The target is mL53, a large ribosomal subunit protein from Dictyostelium: MREKLNLLAKLKSVVYKFDPLNPNTRSIRSFIPLTTCKRSRQLAPECSISFDLGPQNTSPVIDIKFVNGTEKSIKTDTLELMSIVESIELLKKSIRIEEIEKMKTTETTLQDILQPVNKKKDTGAKANR

The starting binder is an antibody Fv, numbered sequentially along each chain: VH: EVQLVESGGGLVQPGGSLRLSCAASEFSIKNSEMSWVRQAPGKGLEWVSVIDEDGNTYYADSVKGRFTISRDNSKNTLYLQMNSLRAEDTGVYYCARLFMRTFLYWGQGTLVTVSS VL: DIQMTQSPSSLSASVGDRVTITCQASQDIDLNLNWYQQKPGKAPKLLIFDVNLRLTGVPSRFSASGSGTDFTFTISSLQPEDIATYYCHQSYSDPQTFGQGTRLEIK

Structure prediction before any mutation:
Amino acid sequence: MREKLNLLAKLKSVVYKFDPLNPNTRSIRSFIPLTTCKRSRQLAPECSISFDLGPQNTSPVIDIKFVNGTEKSIKTDTLELMSIVESIELLKKSIRIEEIEKMKTTETTLQDILQPVNKKKDTGAKANR
Amino acid sequence: EVQLVESGGGLVQPGGSLRLSCAASEFSIKNSEMSWVRQAPGKGLEWVSVIDEDGNTYYADSVKGRFTISRDNSKNTLYLQMNSLRAEDTGVYYCARLFMRTFLYWGQGTLVTVSS
Amino acid sequence: DIQMTQSPSSLSASVGDRVTITCQASQDIDLNLNWYQQKPGKAPKLLIFDVNLRLTGVPSRFSASGSGTDFTFTISSLQPEDIATYYCHQSYSDPQTFGQGTRLEIK
């Protein structure tokens, strides 16, 4: 898929919970940059991102709170990167459907949260050492 | 818990040599991005050197050619060989492990004093 | 090389005060700005990285913002345990560089 996803869209907060020293963190580490890059944060400046790092987090987890108050925890130690992305985007589709159903009962105009494509990204300092 | 313990600091004359060690526990130094950061007495922090996950080494200009960073995976230990020491090399030397290009885990530091 | 300039160099404030420290990079470093706390006789401790990515063990009274060349670090309600020197740090390019530090004291 060539379209640029805004993974932070419809999210209120993301908490990354893992032990940085644990080898089972490959997928969560691969996912993090998709949300912490400049473009993602510019497109969703109201979404907070935080890190709960330490040995108490034996299983790497992404805790997500959606703008509608829904909360989801995604265990990532057995998931591939794309499965993490798909899980989040499916939950967003469920939220969009719920919003549309509420608009039908109130007869309001359909609210569609567009995900504008923005310029790339931060390619800076991580390249050199 | 995770520990980085520096040793090997001490008093040395200008032009002398010293080897600092940083013993790591609770994680493998193999394929870890590790760094040395120093702090002159009463002064700020200065990055010194880094060894990346692939073993490539990089140095601040002030120490390039004089200092060598290395690691011994069998001893789980990071080293800084310091040659041709100068008075301006005086300070506390910290060992650190990087996370997302930042210094997340730090040792307690070892003091190096270079004076006549 | 990217020079990092912190202001102020030292600061006295009362418990409960709002404290703000600024950091200016000599060139655009995008979001690659990090904040450390160092208490006397201790190693520095990472608080916030990449502008506003917080470690959850860091008290919520600590926050930071900025982009490009101008960055701020704020303690919303100063506590006695916040006495320390605070450093900004750029991770944009080699050599990675630190600000000169801001020493924070309680009045």

The site spans a target strand from Ile49 to Leu53, nearby Phe18, Pro20 and Leu21, and a helical region including Ile32, Thr36, Lys38 and Arg41. Binder residues are marked VH or VL. All structures and effects on binding are a model's predictions, not measurements. The starting design is our first lead.

Problem: VL Thr56 makes a backbone hydrogen bond with target Phe51 and rests against Phe51 and Asp52. Does arginine in its place damage predicted binding?

Solution: It does, severely. The model finds no reliable pose, so contacts cannot tell us why.

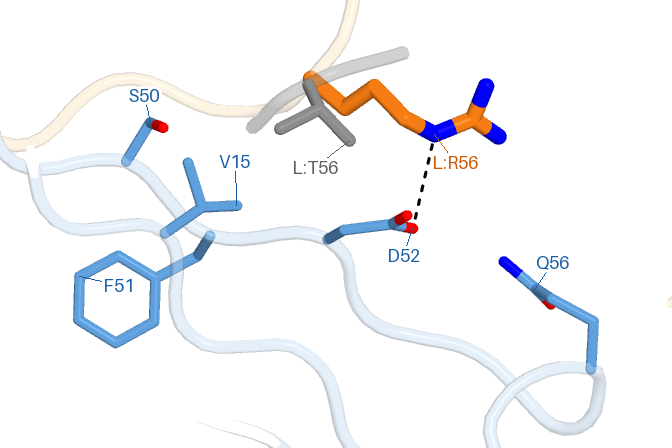
Arginine in place of VL Thr56 near target Phe51 and Asp52, with old side chains gray, new ones orange and target residues blue. Dashes in these pictures mark polar contacts in a single prediction; the text goes by what most predictions agree on, which may be fewer bonds.

Problem: VL Leu53 sits against target Thr36, Arg41, Ile49 and Phe51, VL Arg54 pairs backbones with Phe51, and VH Tyr58 has no stable contact. Is weaker binding predicted with isoleucine, methionine and alanine in their respective places?

Solution: No, comparable binding is predicted. Isoleucine keeps the same neighbors, and methionine keeps the backbone bond, which needs no particular side chain. The lead stands.

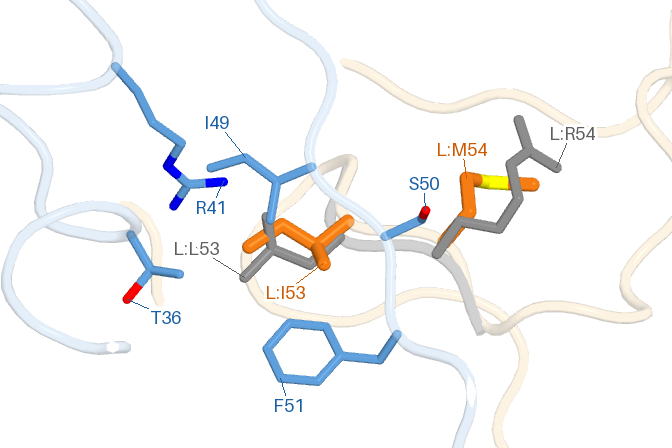
VL Ile53 and Met54 replacements near target Thr36, Arg41 and Phe51.

Problem: With isoleucine in place of VL Leu53 and arginine in place of VL Thr56, both touching target Phe51, does the mutant retain less predicted affinity?

Solution: Yes, far less, with no dependable pose. Isoleucine does not rescue the arginine replacement here.

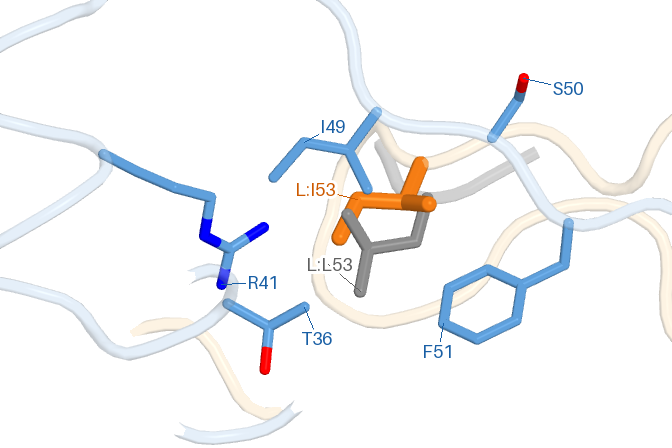
Isoleucine in place of VL Leu53 near target Thr36, Ile49 and Phe51.

Problem: VH Arg101, VL Ser91 and VL Asp94 lack steady target contacts. Do proline, glycine and glutamate in their respective places raise predicted binding?

Solution: They don't; they lower it sharply, and the pose becomes uncertain. Proline and glycine change backbone flexibility, so altered loop shapes may be responsible.

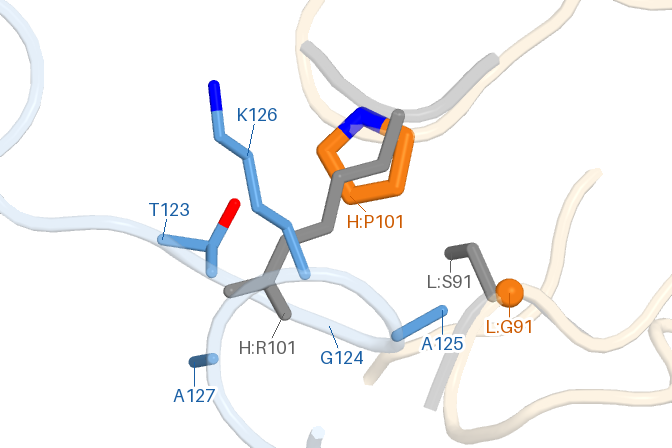
VH Pro101 and VL Gly91 replacements, with target Thr123 to Ala127.

Problem: Take methionine in place of VL Leu53 and aspartate in place of VL Arg54, both along the target strand, plus aspartate in place of the noncontacting VL Ser93. Does predicted binding suffer?

Solution: It does, greatly, and no convincing pose emerges. Added negative charge or looser packing could contribute, but the effects cannot be separated.

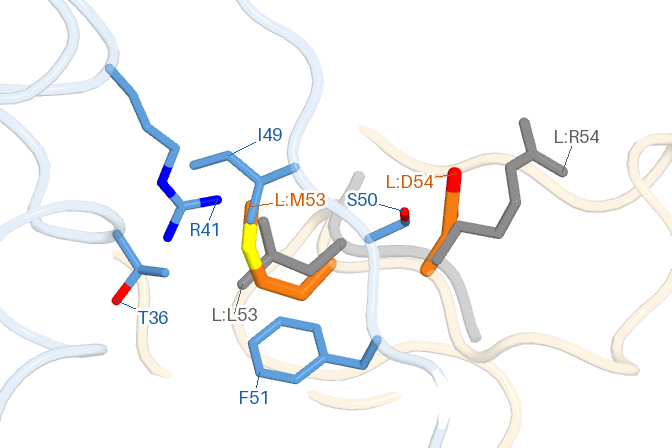
VL Met53 and Asp54 replacements near target Arg41, Ile49 and Phe51.

Problem: Is weaker binding expected with asparagine in place of VL Leu53, which touches target Ile49 and Phe51, and methionine in place of the backbone-bonded VL Arg54?

Solution: Yes, it is expected to be much weaker, with no trustworthy pose. Methionine was tolerated earlier, so suspicion falls on putting a polar amide against hydrophobic neighbors.

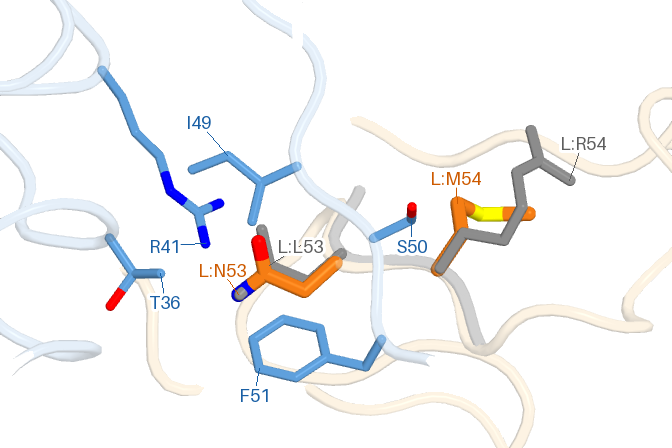
VL Asn53 and Met54 replacements near target Thr36, Ile49 and Phe51.

Problem: VL Asn52 hydrogen-bonds to target Arg41, and VL Leu55 touches target Leu53. With glutamate and threonine in their respective places, does the mutant retain less predicted affinity?

Solution: Yes, it retains less. Glutamate forms a salt bridge with Arg41, but threonine loses its contact and the pose shifts. The backbone bonds to target Phe51 vanish, as does the bridge from VL Asp30 to target Lys38, probably outweighing the gain.

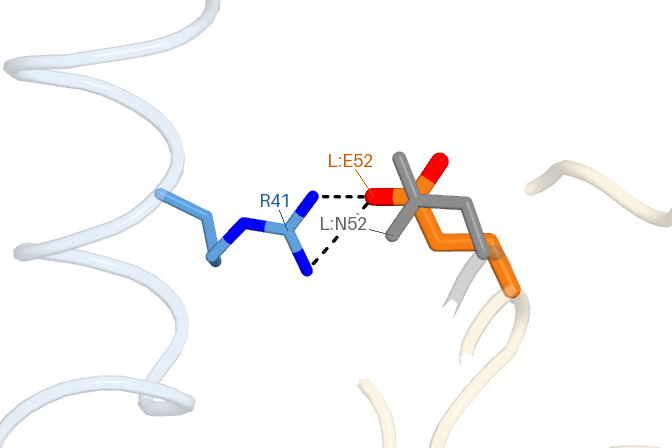
Glutamate in place of VL Asn52 beside target Arg41.

Problem: VH Phe99 nestles among target Phe18, Pro20, Phe51 and Leu53, while VL Thr56 lies along the strand. Do proline and alanine in their respective places raise predicted binding?

Solution: They don't; it plummets, leaving no credible pose. Removing an aromatic ring from that hydrophobic patch is a plausible cause, though alanine may contribute.

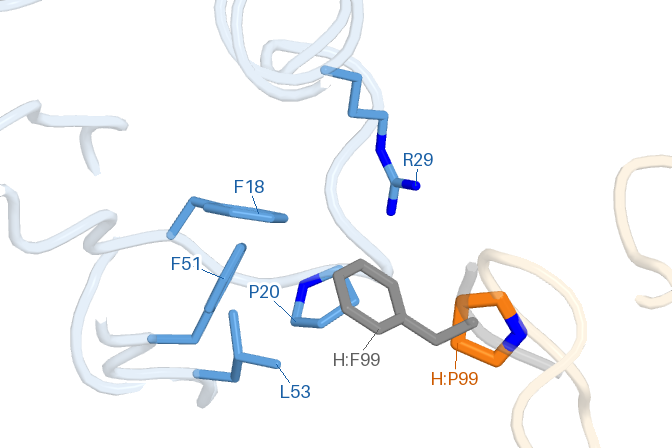
Proline in place of VH Phe99, laid onto the earlier pose near target Phe18, Pro20 and Phe51.

Problem: Does isoleucine alone in place of VL Leu53, amid target Thr36, Arg41, Ile49 and Phe51, damage predicted binding?

Solution: It does. The neighbors are unchanged, while VL Thr56 loses its packing on target Phe51 and VH Tyr105 gains target Pro20. These small shifts do not clearly explain the decline.

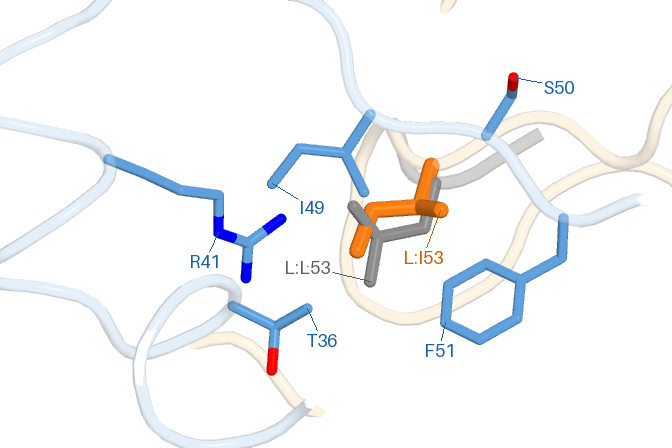
Isoleucine in place of VL Leu53 near target Thr36, Arg41 and Ile49.

Problem: Is weaker binding predicted with phenylalanine in place of VL Arg54, whose backbone bonds to target Phe51?

Solution: No, the prediction is about the same. A backbone bond to target Ile49 appears, without evident benefit, and the lead is unchanged.

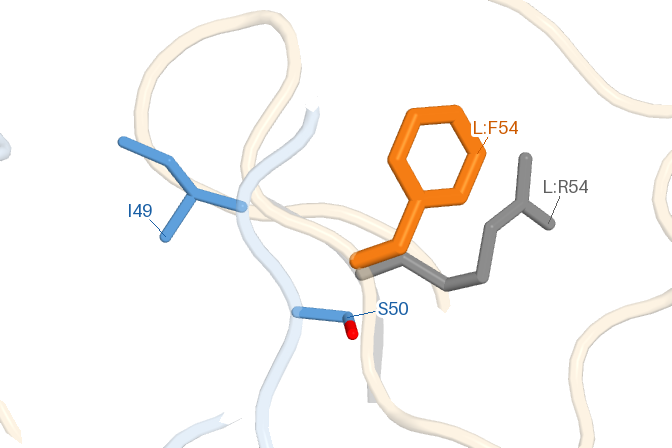
Phenylalanine in place of VL Arg54 beside target Ile49 and Ser50.

Problem: VH Arg101 has no steady contact, VH Leu104 grazes target Pro20 and Leu53, and VH Tyr105 leans on target Leu21. With threonine, tyrosine and asparagine in their respective places, is predicted affinity lower?

Solution: Yes, far lower, and the model cannot settle on a pose. Losing the ring against Leu21 may matter, but no replacement is isolated.

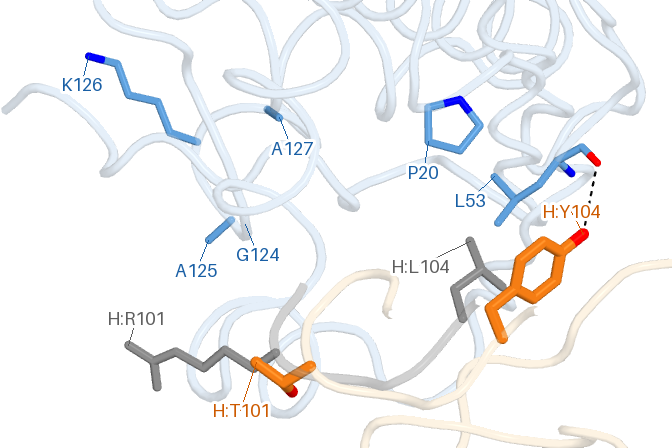
VH Tyr104 and Thr101 replacements, with target Pro20, Leu53 and Gly124 to Ala127.

Problem: Does serine in place of VH Phe27, which touches target Leu21, raise predicted binding together with phenylalanine in place of the strand-pairing VL Arg54?

Solution: It does, and this mutant becomes the current lead. Serine still touches Leu21, and phenylalanine bonds through its backbone to target Ile49 and Phe51. VH Leu104 now packs against target Leu53, and VH Tyr105 against target Pro20. Since phenylalanine alone was neutral, the smaller serine may let VH settle closer, on its own or through the combination.

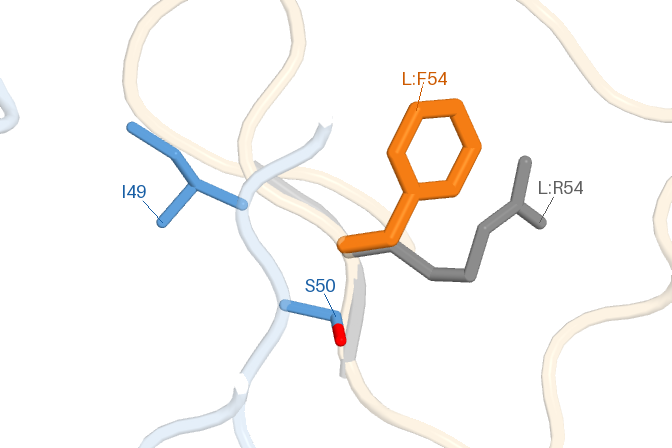
Phenylalanine in place of VL Arg54 next to target Ile49 and Ser50.

Problem: VH Phe99, VL Phe49 and VL Leu53 all touch target Phe51. Do glycine, methionine and tryptophan in their respective places damage predicted binding?

Solution: They do, heavily, and no reliable pose remains. Removing two rings while adding bulk elsewhere probably spoils the fit around Phe51.

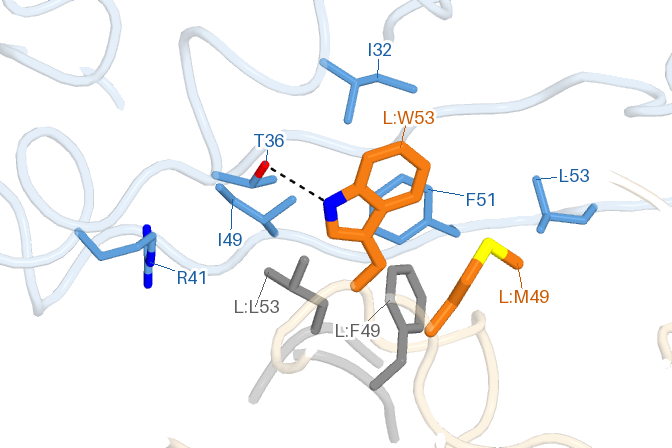
VL Trp53 and Met49 replacements near target Ile32, Ile49 and Phe51.

Problem: VL Leu53, Phe54 and Thr56 line the target strand around Phe51. Is weaker binding expected with tyrosine, isoleucine and glutamate in their respective places?

Solution: Yes, it is predicted to be much weaker, with the pose unresolved. Tyrosine may be too large, and glutamate could repel target Asp52.

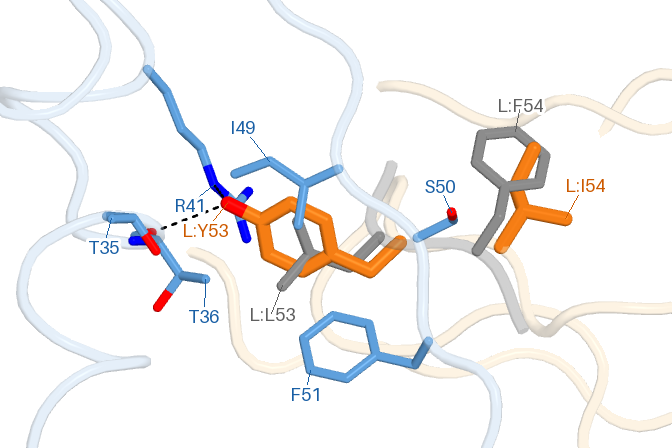
VL Tyr53 and Ile54 replacements near target Thr36, Arg41 and Phe51.

Problem: Take proline in place of the noncontacting VH Phe103, with isoleucine in place of VL Leu53 and arginine in place of VL Thr56, both touching target Phe51. Does this mutant retain less predicted affinity than the current lead?

Solution: No, it holds more, and all three replacements carry forward. Arginine keeps the backbone bond and forms a salt bridge with target Asp52, while isoleucine also reaches target Ser50. VH Met100 gains target Pro33, though VL Asp30 loses its bridge to target Lys38. The same VL pair failed earlier, so it apparently depends on context: the proline, which makes no steady contact, or the inherited VH Ser27 and VL Phe54.

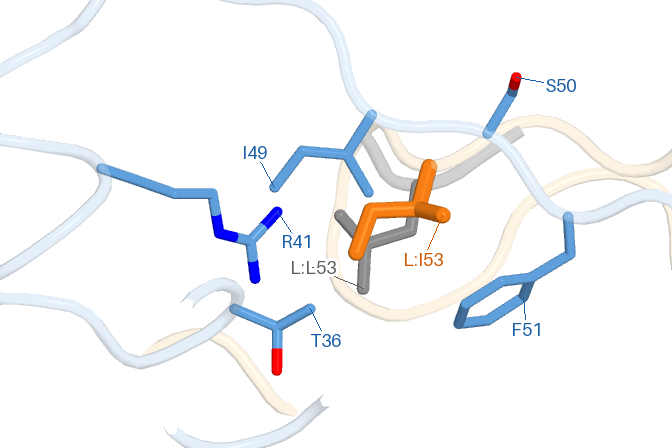
Isoleucine in place of VL Leu53 near target Ile49, Ser50 and Phe51.

Problem: VL Ile53 touches target Ser50, VL Phe54 pairs with target Phe51, and VL Arg56 bridges to target Asp52. Do leucine, methionine and threonine in their respective places raise predicted binding?

Solution: They don't; they lower it greatly. The backbone bonds survive and the Lys38 bridge returns, but the Asp52 bridge and the Ser50 and Pro33 contacts disappear. This suggests the lead's VL side chains matter as a group.

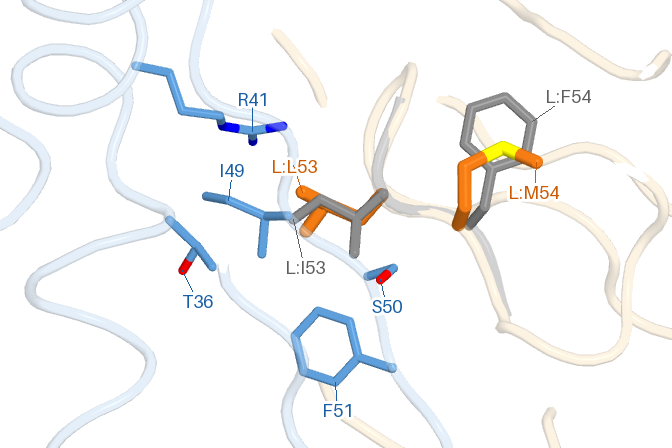
VL Leu53 and Met54 replacements near target Thr36, Ser50 and Phe51.

Problem: VL Asn32 has no steady target contact. Does histidine in its place damage predicted binding?

Solution: It doesn't; predicted binding improves, and this mutant takes the lead. Histidine makes no steady contact either, so the gain is unexplained.

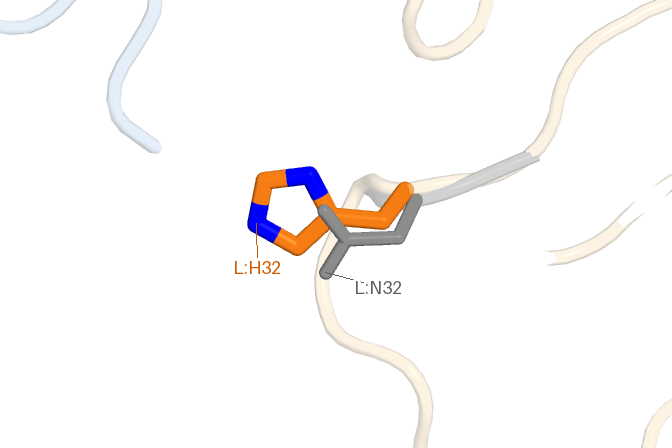
Histidine in place of VL Asn32, with no target residue close enough to draw.

The best design carries VH Ser27 and Pro103 with VL His32, Ile53, Phe54 and Arg56. It has a confidently modelled interface and is predicted to bind far better than the start: VH: EVQLVESGGGLVQPGGSLRLSCAASESSIKNSEMSWVRQAPGKGLEWVSVIDEDGNTYYADSVKGRFTISRDNSKNTLYLQMNSLRAEDTGVYYCARLFMRTPLYWGQGTLVTVSS VL: DIQMTQSPSSLSASVGDRVTITCQASQDIDLHLNWYQQKPGKAPKLLIFDVNIFLRGVPSRFSASGSGTDFTFTISSLQPEDIATYYCHQSYSDPQTFGQGTRLEIK

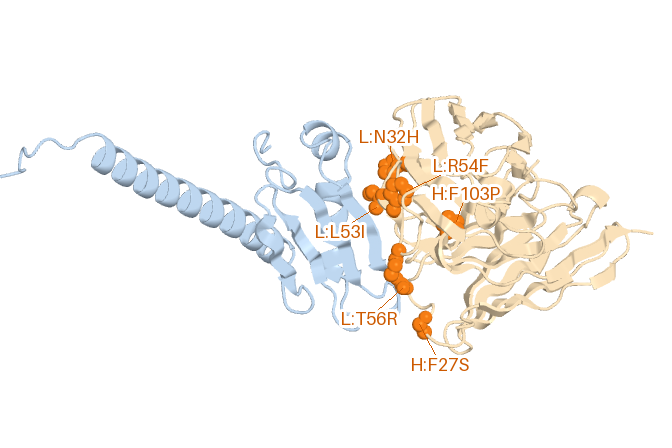
The final complex, with the target pale blue, the binder pale orange and changed side chains as orange spheres.

The predictions favor a binder that pairs backbones with target Phe51 through VL positions 54 and 56 and surrounds its ring with hydrophobic side chains. The best design has aromatics at VH 99 and VL 49 for this, VH Tyr105 against target Pro20 and Leu21, and VL Asn52 bonded to target Arg41. VL 53 suits a medium, branched hydrophobic residue. VL 54 tolerates several side chains, and a small one serves at VH 27. Arginine at VL 56 complements target Asp52, but is favored only alongside the other replacements.

The predictions disfavor mutants with polar or bulky aromatic residues at VL 53, acidic residues at VL 54 or 56, or no ring at VH 99, though each was tested only in combination. They also caution against gaining a salt bridge at the cost of strand pairing, and against assuming that residues without contacts are free to change.